The target is the UPF0102 protein SAMN02745196_00321.

Target sequence: MKCFNKSIGSYGEDLAENYLRNLGYIILDKNFRCNLGEIDLVCKYKDIICFIEVKSRFSNNFGYPCESIGIAKQNQLIRLSKYYITKFNLRNFNCRFDALEVSFDMNYSTPIINFIQDAFRLY

Starting nanobody, numbered sequentially along the chain: QVQLVQSGGGLVQAGGSLRLSCAASVRLSDILLMGWYRQAPGKQRELVADIGRYGSASYADSGKGRFTISRDNAKNTVYLQMNRLKPEDTAVYYCHAIFGGALGGEAWGQGTQVTVSS

Modelled complex:
């Protein structure tokens, strides 16, 4: 259904997808949902399955560090990734958890993307 | 059970073109990733190209710039267009899919021989 109450987030996710496609990532899933929660993007890069949290923010300071993924969200992503890997039989792939931040300039110039590969480690 | 039916192989002269087809028994939107692998005699099966359900694609270096993978959701078919073929491209080409459902799964096509003569 339409996600009008996520308009900034949806635009940020569209920008993230285009950015990742340009880097050679294959988009496997968008907004994958189950009873454990939601994964913003699932991608394949070479032999790696990447579970990517996308954050959008408005800022007039393009130098801000990308916010770390909190422990509760990390644990949720870990459980979701195991579910996803089992559902699609992806056990032969390495996996990685990434963060991608889209920062919108107050002057409405081109948004800045900060892509942090391997933002946290699977235990 | 997902079935993948391949067509389009054969013998071609070096420099020629072939288009491989792989038709799926389920909607392509239900398939996470589709692609083509190839296996030459005495070698391991290697990835050639793959494409996600949203149209993003990647290519192995061996075919980059010469091969194009595409999908036609209306026909439940993925295509590999191979241009400027070389004798080194001679192999059996296999369609591969990763799909969801109970426990998830993968499927392989039956294989299509491609032979490139010099």
């Amino acid at each position: 259904m339409k996600c009008f109450n996520k308009s900034i987030g949806s635009y940020g996710e569209d920008l993230a997808e285009n950015y990742l496609r340009n880097l050679g990532y294959i988009i496997l899933d968008k907004n994958f949902r189950c009873n454990l929660g939601e994964i913003d993007l699932v991608c394949k890069y070479k032999d790696i399955i990447c579970f990517i949290e996308v954050k959008s923010r408005f800022s007039n300071n393009f130098g801000y560090p990308c916010e770390s993924i909190g422990i509760a969200k990390q644990n949720q992503l870990i459980r979701l990734s195991k579910y996803y890997i089992t559902k699609f039989n992806l056990r032969n792939f390495n996996c990685r958890f990434d963060a991608l931040e889209v920062s919108f300039d107050m002057n409405y110039s081109t948004p800045i993307i900060n892509f942090i590969q391997d933002a946290f480690r699977l235990y | 059970q997902v079935q993948l039916v391949q067509s389009g192989g054969g013998l071609v002269q070096a420099g020629g073109s072939l288009r491989l087809s792989c038709a799926a028994s389920v909607r392509l939107s239900d398939i996470l990733l589709m692609g083509w692998y190839r296996q030459a005699p005495g070698k391991q099966r290697e990835l050639v190209a793959d494409i996600g359900r949203y149209g993003s694609a990647s290519y192995a270096d061996s075919g980059k710039g010469r091969f194009t993978i595409s999908r036609d959701n209306a026909k439940n078919t993925v295509y590999l267009q191979m241009n400027r073929l070389k004798p080194e491209d001679t192999a059996v080409y296999y369609c591969h899919a990763i799909f969801g459902g109970a426990l998830g799964g993968e499927a392989w096509g039956q294989g299509t021989q491609v032979t490139v003569s010099s």

All structures and changes in binding described here are computed predictions, and none has been checked by measurement.

What does A57Y/F99L, in CDR2 and CDR3, do to the starting nanobody? Predicted affinity rises. Position 57 only grazes the target's I26, as alanine or tyrosine, and position 99 stays at the fringe of the target's K87 and F88. These contacts do not explain the gain, and neither mutation can be credited alone. Both are kept, and this design becomes the reference, the best so far, on which the next trial builds.

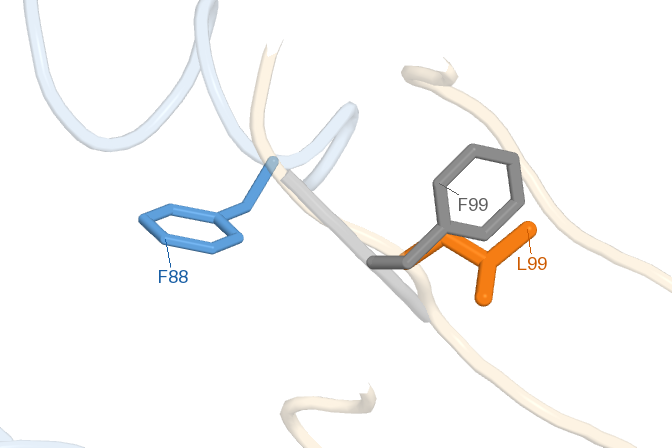
F99L beside the target's F88, with the old side chain in gray, the new one in orange and target residues in blue. Only one of the repeated predictions is pictured each time, with dashes for its possible hydrogen bonds; the discussion ignores those that don't recur across predictions.

How does the reference respond to L33V in CDR1? Predicted affinity falls sharply. The binder's L33 lies against the target's I26, L28 and K44, all on strands. Valine, one carbon shorter, keeps the first two but no longer reaches K44. The binder's I98 picks up that lysine, while its S58 loses I26. Leucine's reach probably matters for filling this patch, and L33 stays.

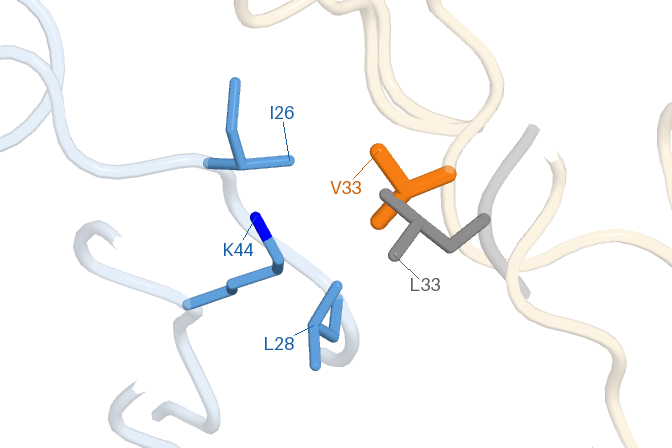
L33V with the target's I26, L28 and K44.

What comes of G100D in CDR3? It is predicted to strengthen binding. Glycine offers little to the target's helical K87 and F88, whereas aspartate rests against K87 and forms a salt bridge with it. The binder's neighboring G101 also gains a backbone-to-backbone hydrogen bond with K87. Charge pairing and that added bond plausibly anchor the loop, and D100 joins the reference.

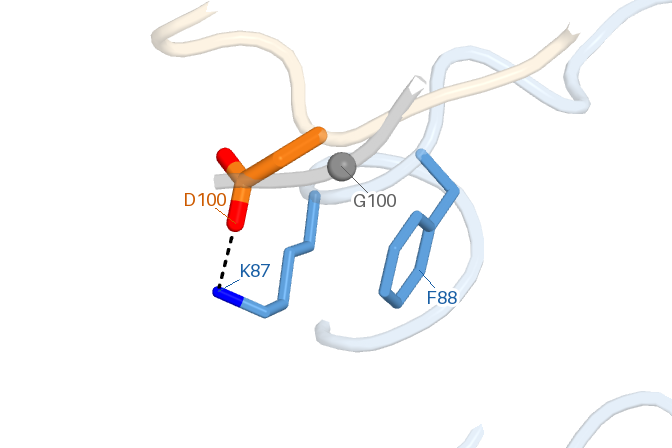
G100D with the target's K87 and F88.

Does S58D in CDR2 make a difference? It is predicted to be tolerated, with affinity essentially unchanged. Serine and aspartate both sit against the target's I26, and the new charge forms no salt bridge. The contact seems to accept either small polar residue, and the reference keeps S58.

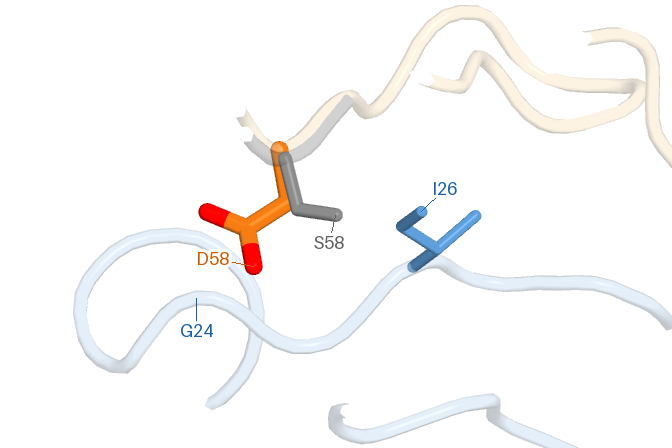
S58D near the target's G24 and I26.

What is the effect of Y54F in CDR2? Predicted affinity holds about level. Phenylalanine covers the same stretch of target strand as tyrosine: I27, L28, D29 and K30. This suggests that the ring supplies the useful contact and the hydroxyl adds little. The reference retains Y54.

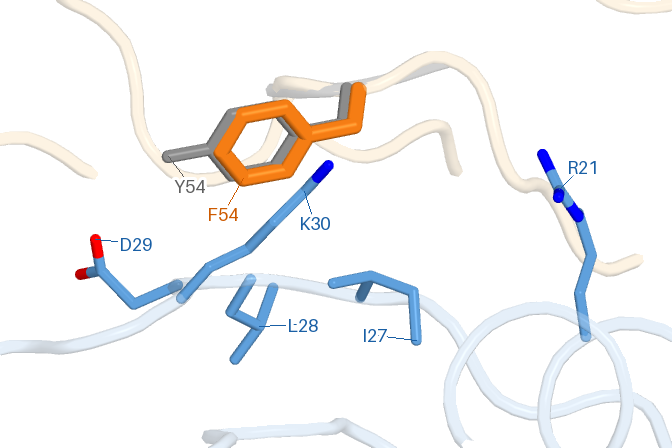
Y54F with the target's R21 and I27 through K30.

How does L32E in CDR1 fare? The variant is expected to be a much weaker binder. The binder's L32 nestles among the target's L28, Y84 and F88, a hydrophobic patch where strand meets helix. With glutamate, the nanobody cannot be placed reliably on the target, so its new contacts are unknown. Burying a charge among those side chains would probably be costly, and the mutation is dropped.

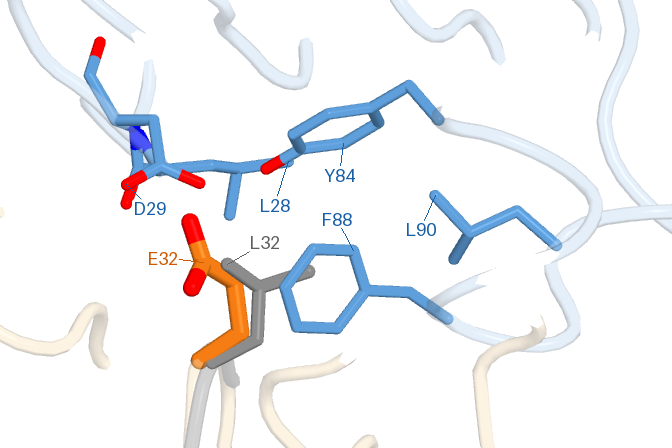
L32E laid onto the earlier design's pose, with the target's L28, D29, Y84, F88 and L90.

What happens when CDR2 receives D50F/Y54F/S58T? The set is predicted to weaken binding greatly. The binder's D50 touches the target's I26 and forms a salt bridge with K44; phenylalanine loses the bridge and only brushes I26. The binder's F54 and T58 keep the contacts of the residues they replace. Since Y54F alone is neutral, the lost charge pair is the likeliest cause, although S58T is not tested separately. None of the three is kept.

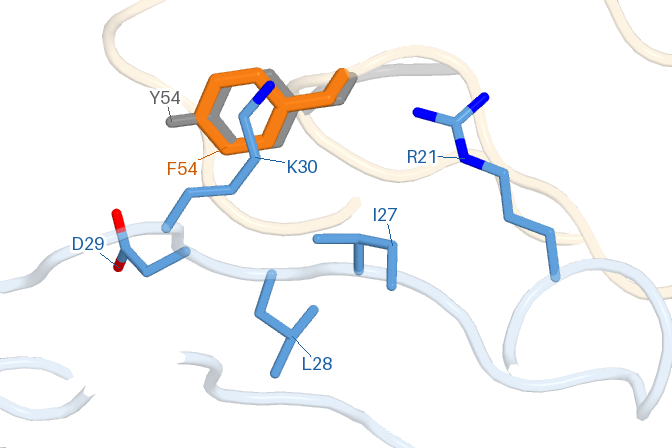
Y54F, one mutation of this set, with the target's R21 and I27 through K30.

Where does L32R/L99R/G105R, spanning CDR1 and CDR3, lead? Predicted affinity drops steeply. No dependable model of the complex emerges. In the reference, L32 occupies the hydrophobic patch, L99 skirts the target's K87 and F88, and G105 skirts its F88 and N89. Arginine could be unwelcome in the patch or repelled near K87, but the effects cannot be separated. The reference is unchanged.

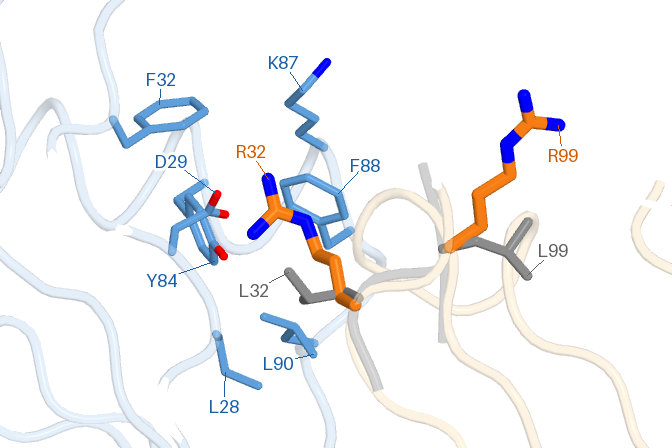
L32R and L99R laid onto the earlier design's pose, with target residues including L28, Y84, K87 and F88.

What does S56R do in CDR2? It is predicted to be severely damaging. The binder's S56 fits against the target's R21 and I26 and hydrogen-bonds to the backbone of I27. The arginine variant has no trustworthy binding arrangement. A long, positive side chain may be too bulky this close to the strand, and may also repel R21. The reference keeps serine.

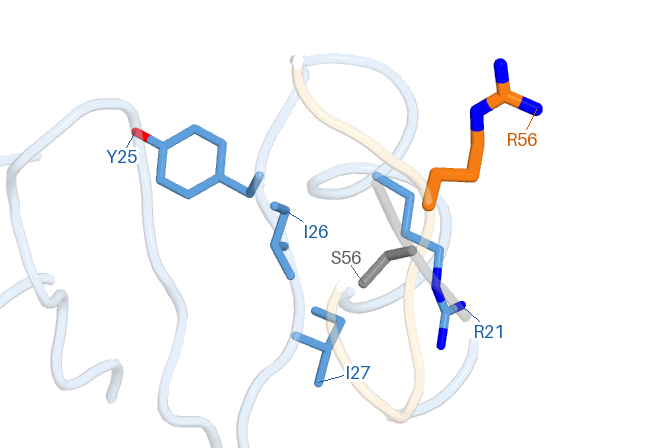
S56R with the target's R21, Y25, I26 and I27.

How does Y54G/Y57L/G101P, in CDR2 and CDR3, compare with the reference? A far weaker binder is expected. Its position on the target is uncertain, so only the old contacts offer clues. Glycine removes the ring that covers the target's I27 through K30. Proline restricts CDR3 and lacks a backbone NH, which could disturb the hydrogen bond between the binder's G101 and the target's K87. The binder's Y57 has little contact to lose. Blame cannot be assigned to one mutation, and all are discarded.

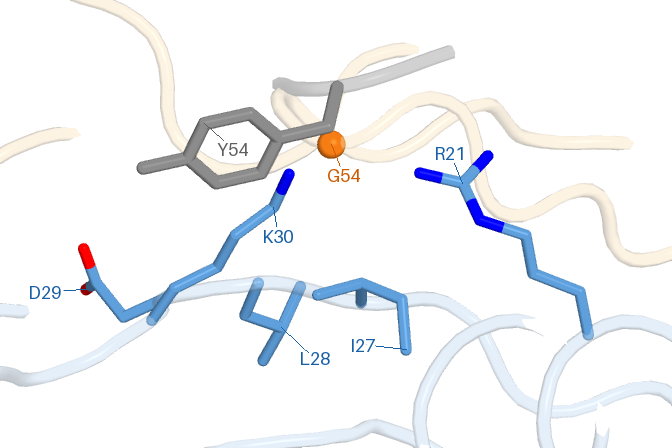
Y54G laid onto the earlier design's pose, with the target's R21 and I27 through K30.

What follows from L32Y in CDR1? Predicted affinity falls a long way. Tyrosine keeps the target's F88 but trades L28 and Y84 for D29. Elsewhere, the binder's Y54 loses contact with D29, and its D100 no longer lies against K87. The ring appears too large to settle where leucine does, and may displace the neighboring loops. The binder's L32 is retained.

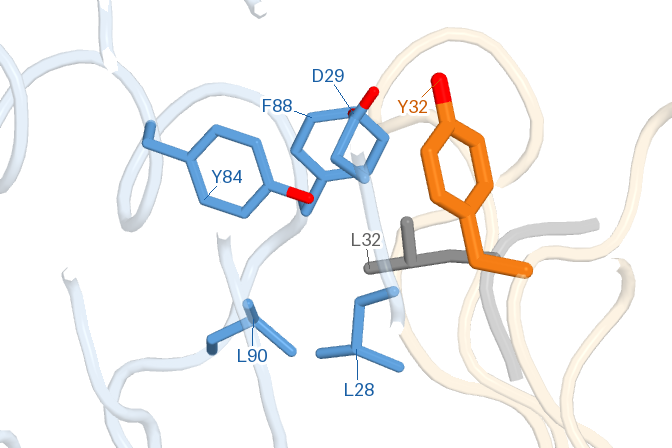
L32Y with the target's L28, D29, Y84, F88 and L90.

What is the result of L32I/D50E/S56G, in CDR1 and CDR2? The combination is predicted to be advantageous. Isoleucine preserves the contacts with the target's L28, Y84 and F88, and glutamate preserves both the I26 contact and the K44 salt bridge. Glycine gives up serine's hydrogen bond and only skims the target's R21, Y25 and I26. However, the binder's R53 and Y54 gain backbone-to-backbone hydrogen bonds with the target's I27, and R53 gains a hydrogen bond to the backbone of L28. CDR2 may now sit more snugly along the strand, though no single mutation can claim the gain. All three enter the reference.

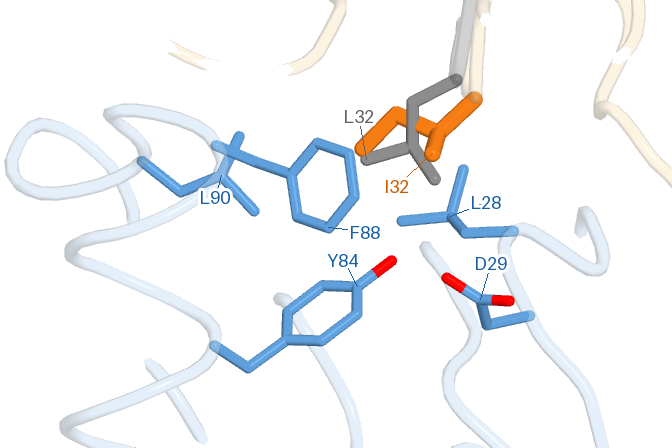
L32I with the target's L28, D29, Y84, F88 and L90.

How does this reference take I32M/L33P in CDR1? The pair is predicted to weaken binding markedly. Methionine keeps isoleucine's partners and adds the target's D29, but proline holds only L28, losing I26 and K44. The binder's R53 also loses its hydrogen bond to the L28 backbone. New contacts from the binder's E50 to K44 and D100 to F88 evidently do not compensate. The result with L33V points toward proline as the main problem, without clearing methionine. Neither is carried forward.

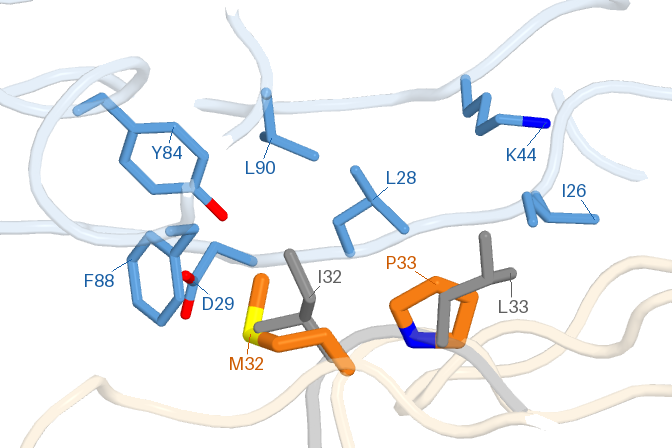
I32M and L33P with target residues including I26, L28, K44, Y84 and F88.

What does I32V/Y54R/D100E, with a mutation in each CDR, bring? Predicted affinity falls. Valine retains only the target's F88, losing L28 and Y84. Arginine keeps the backbone hydrogen bonds at position 54 and gains a salt bridge to the target's E17, but loses L28 and brings positive charge close to K30. Glutamate maintains the K87 salt bridge and adds contact with F88. Thinner hydrophobic contact and charge repulsion may outweigh the additions, and the reference stands.

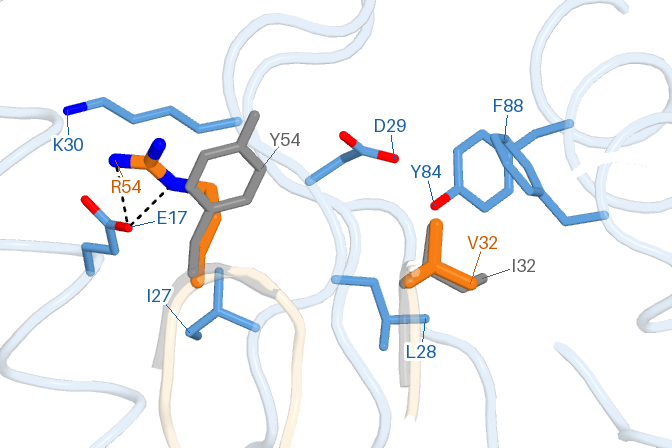
Y54R and I32V with target residues including E17, L28, K30, Y84 and F88.

What about E50Y/L99W, in CDR2 and CDR3? These mutations are predicted to be highly damaging. Tyrosine forfeits the salt bridge with the target's K44 and makes only glancing contact there and at I26. Tryptophan merely grazes the target's F88. The binder's D100 shifts its close contact from K87 to F88, and its G101 loses the backbone hydrogen bond to K87. As with D50F, removing the acid at position 50 accompanies a large loss, though the disturbed CDR3 may contribute. Both mutations are set aside.

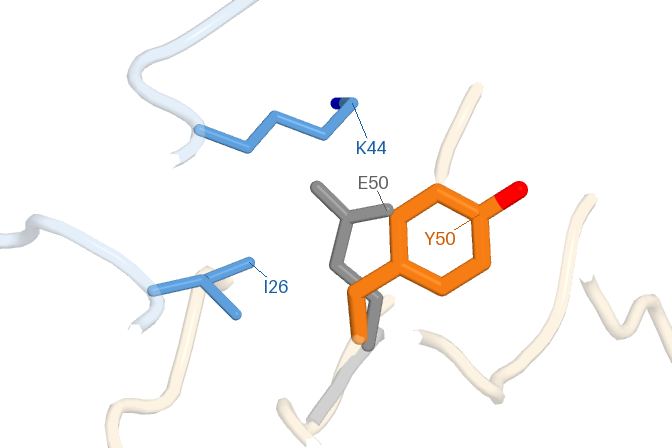
E50Y with the target's I26 and K44.

How does R53T/D100E, in CDR2 and CDR3, turn out? The variant is expected to be a weaker binder. Threonine retains the backbone pairing with the target's I27, but loses arginine's salt bridge to D29 and hydrogen bond to the L28 backbone. Glutamate again bridges to the target's K87 and touches F88. Losing arginine's interactions is the more apparent explanation, yet D100E appears in two losing variants and never alone, so it may share responsibility. The reference keeps R53 and D100.

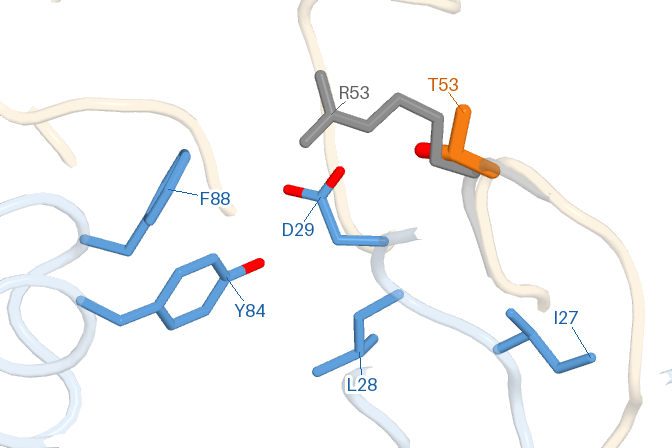
R53T with the target's I27, L28, D29, Y84 and F88.

What changes with Y54F/L99N, in CDR2 and CDR3? Predicted affinity stays about the same. Phenylalanine preserves the contacts along the target's I27 through K30 and the hydrogen bonds to R21 and I27, which use the binder's backbone and need no hydroxyl. Asparagine, like leucine, remains at the margin of the target's K87 and F88, so position 99 does not seem to require a hydrophobic residue. The reference is retained.

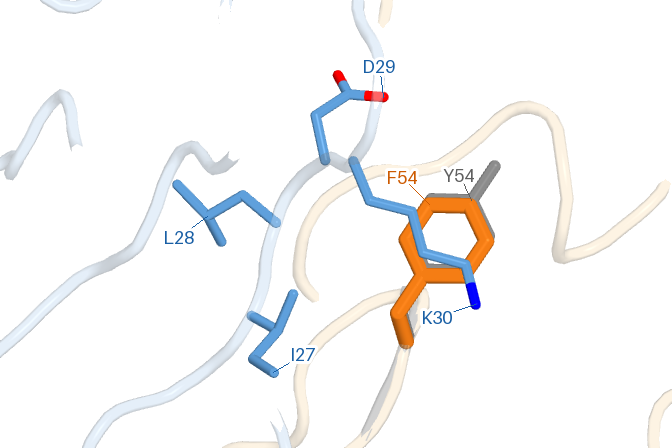
Y54F with the target's I27, L28, D29 and K30.

The best design overall carries L32I/D50E/S56G/A57Y/F99L/G100D. Its interface is modelled with confidence, and its predicted affinity is far above that of the starting nanobody.

Final sequence: QVQLVQSGGGLVQAGGSLRLSCAASVRLSDIILMGWYRQAPGKQRELVAEIGRYGGYSYADSGKGRFTISRDNAKNTVYLQMNRLKPEDTAVYYCHAILDGALGGEAWGQGTQVTVSS

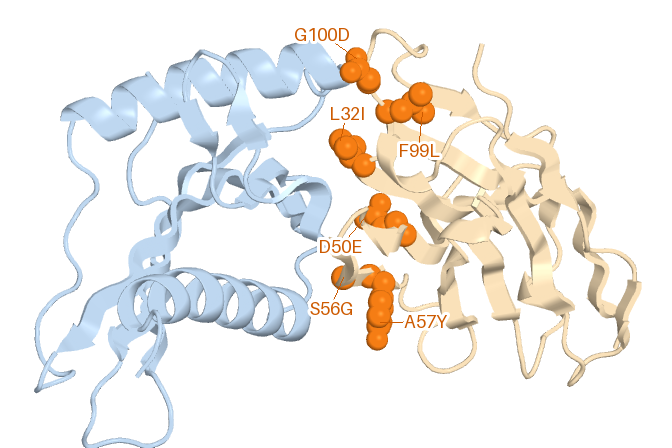
The whole final complex, with the target in pale blue, the binder in pale orange and side chains that differ from the start as orange spheres.

Against this target, the predictions favor well-fitted aliphatic side chains in CDR1: leucine or isoleucine at binder position 32 for the target's L28, Y84 and F88, and leucine at 33 for its I26, L28 and K44. Around that center they favor complementary charges, with an acid at binder position 50 for K44, arginine at 53 for D29, and aspartate at 100 for K87.

In the favored model, binder residues 53 to 55 pair their backbone with the target's I27, G101 does the same with K87, and I98 rests against L90. Binder position 54 suits tyrosine or phenylalanine, and 56 suits a small residue. Positions 58 and 99 allow some variation.

The predictions disfavor a charge or a large ring at binder position 32, a shorter side chain at 33, and arginine at 56. On the less direct evidence of combined mutations, they also argue against an aromatic residue at 50, proline at 33 or 101, and giving up R53 or the ring at 54.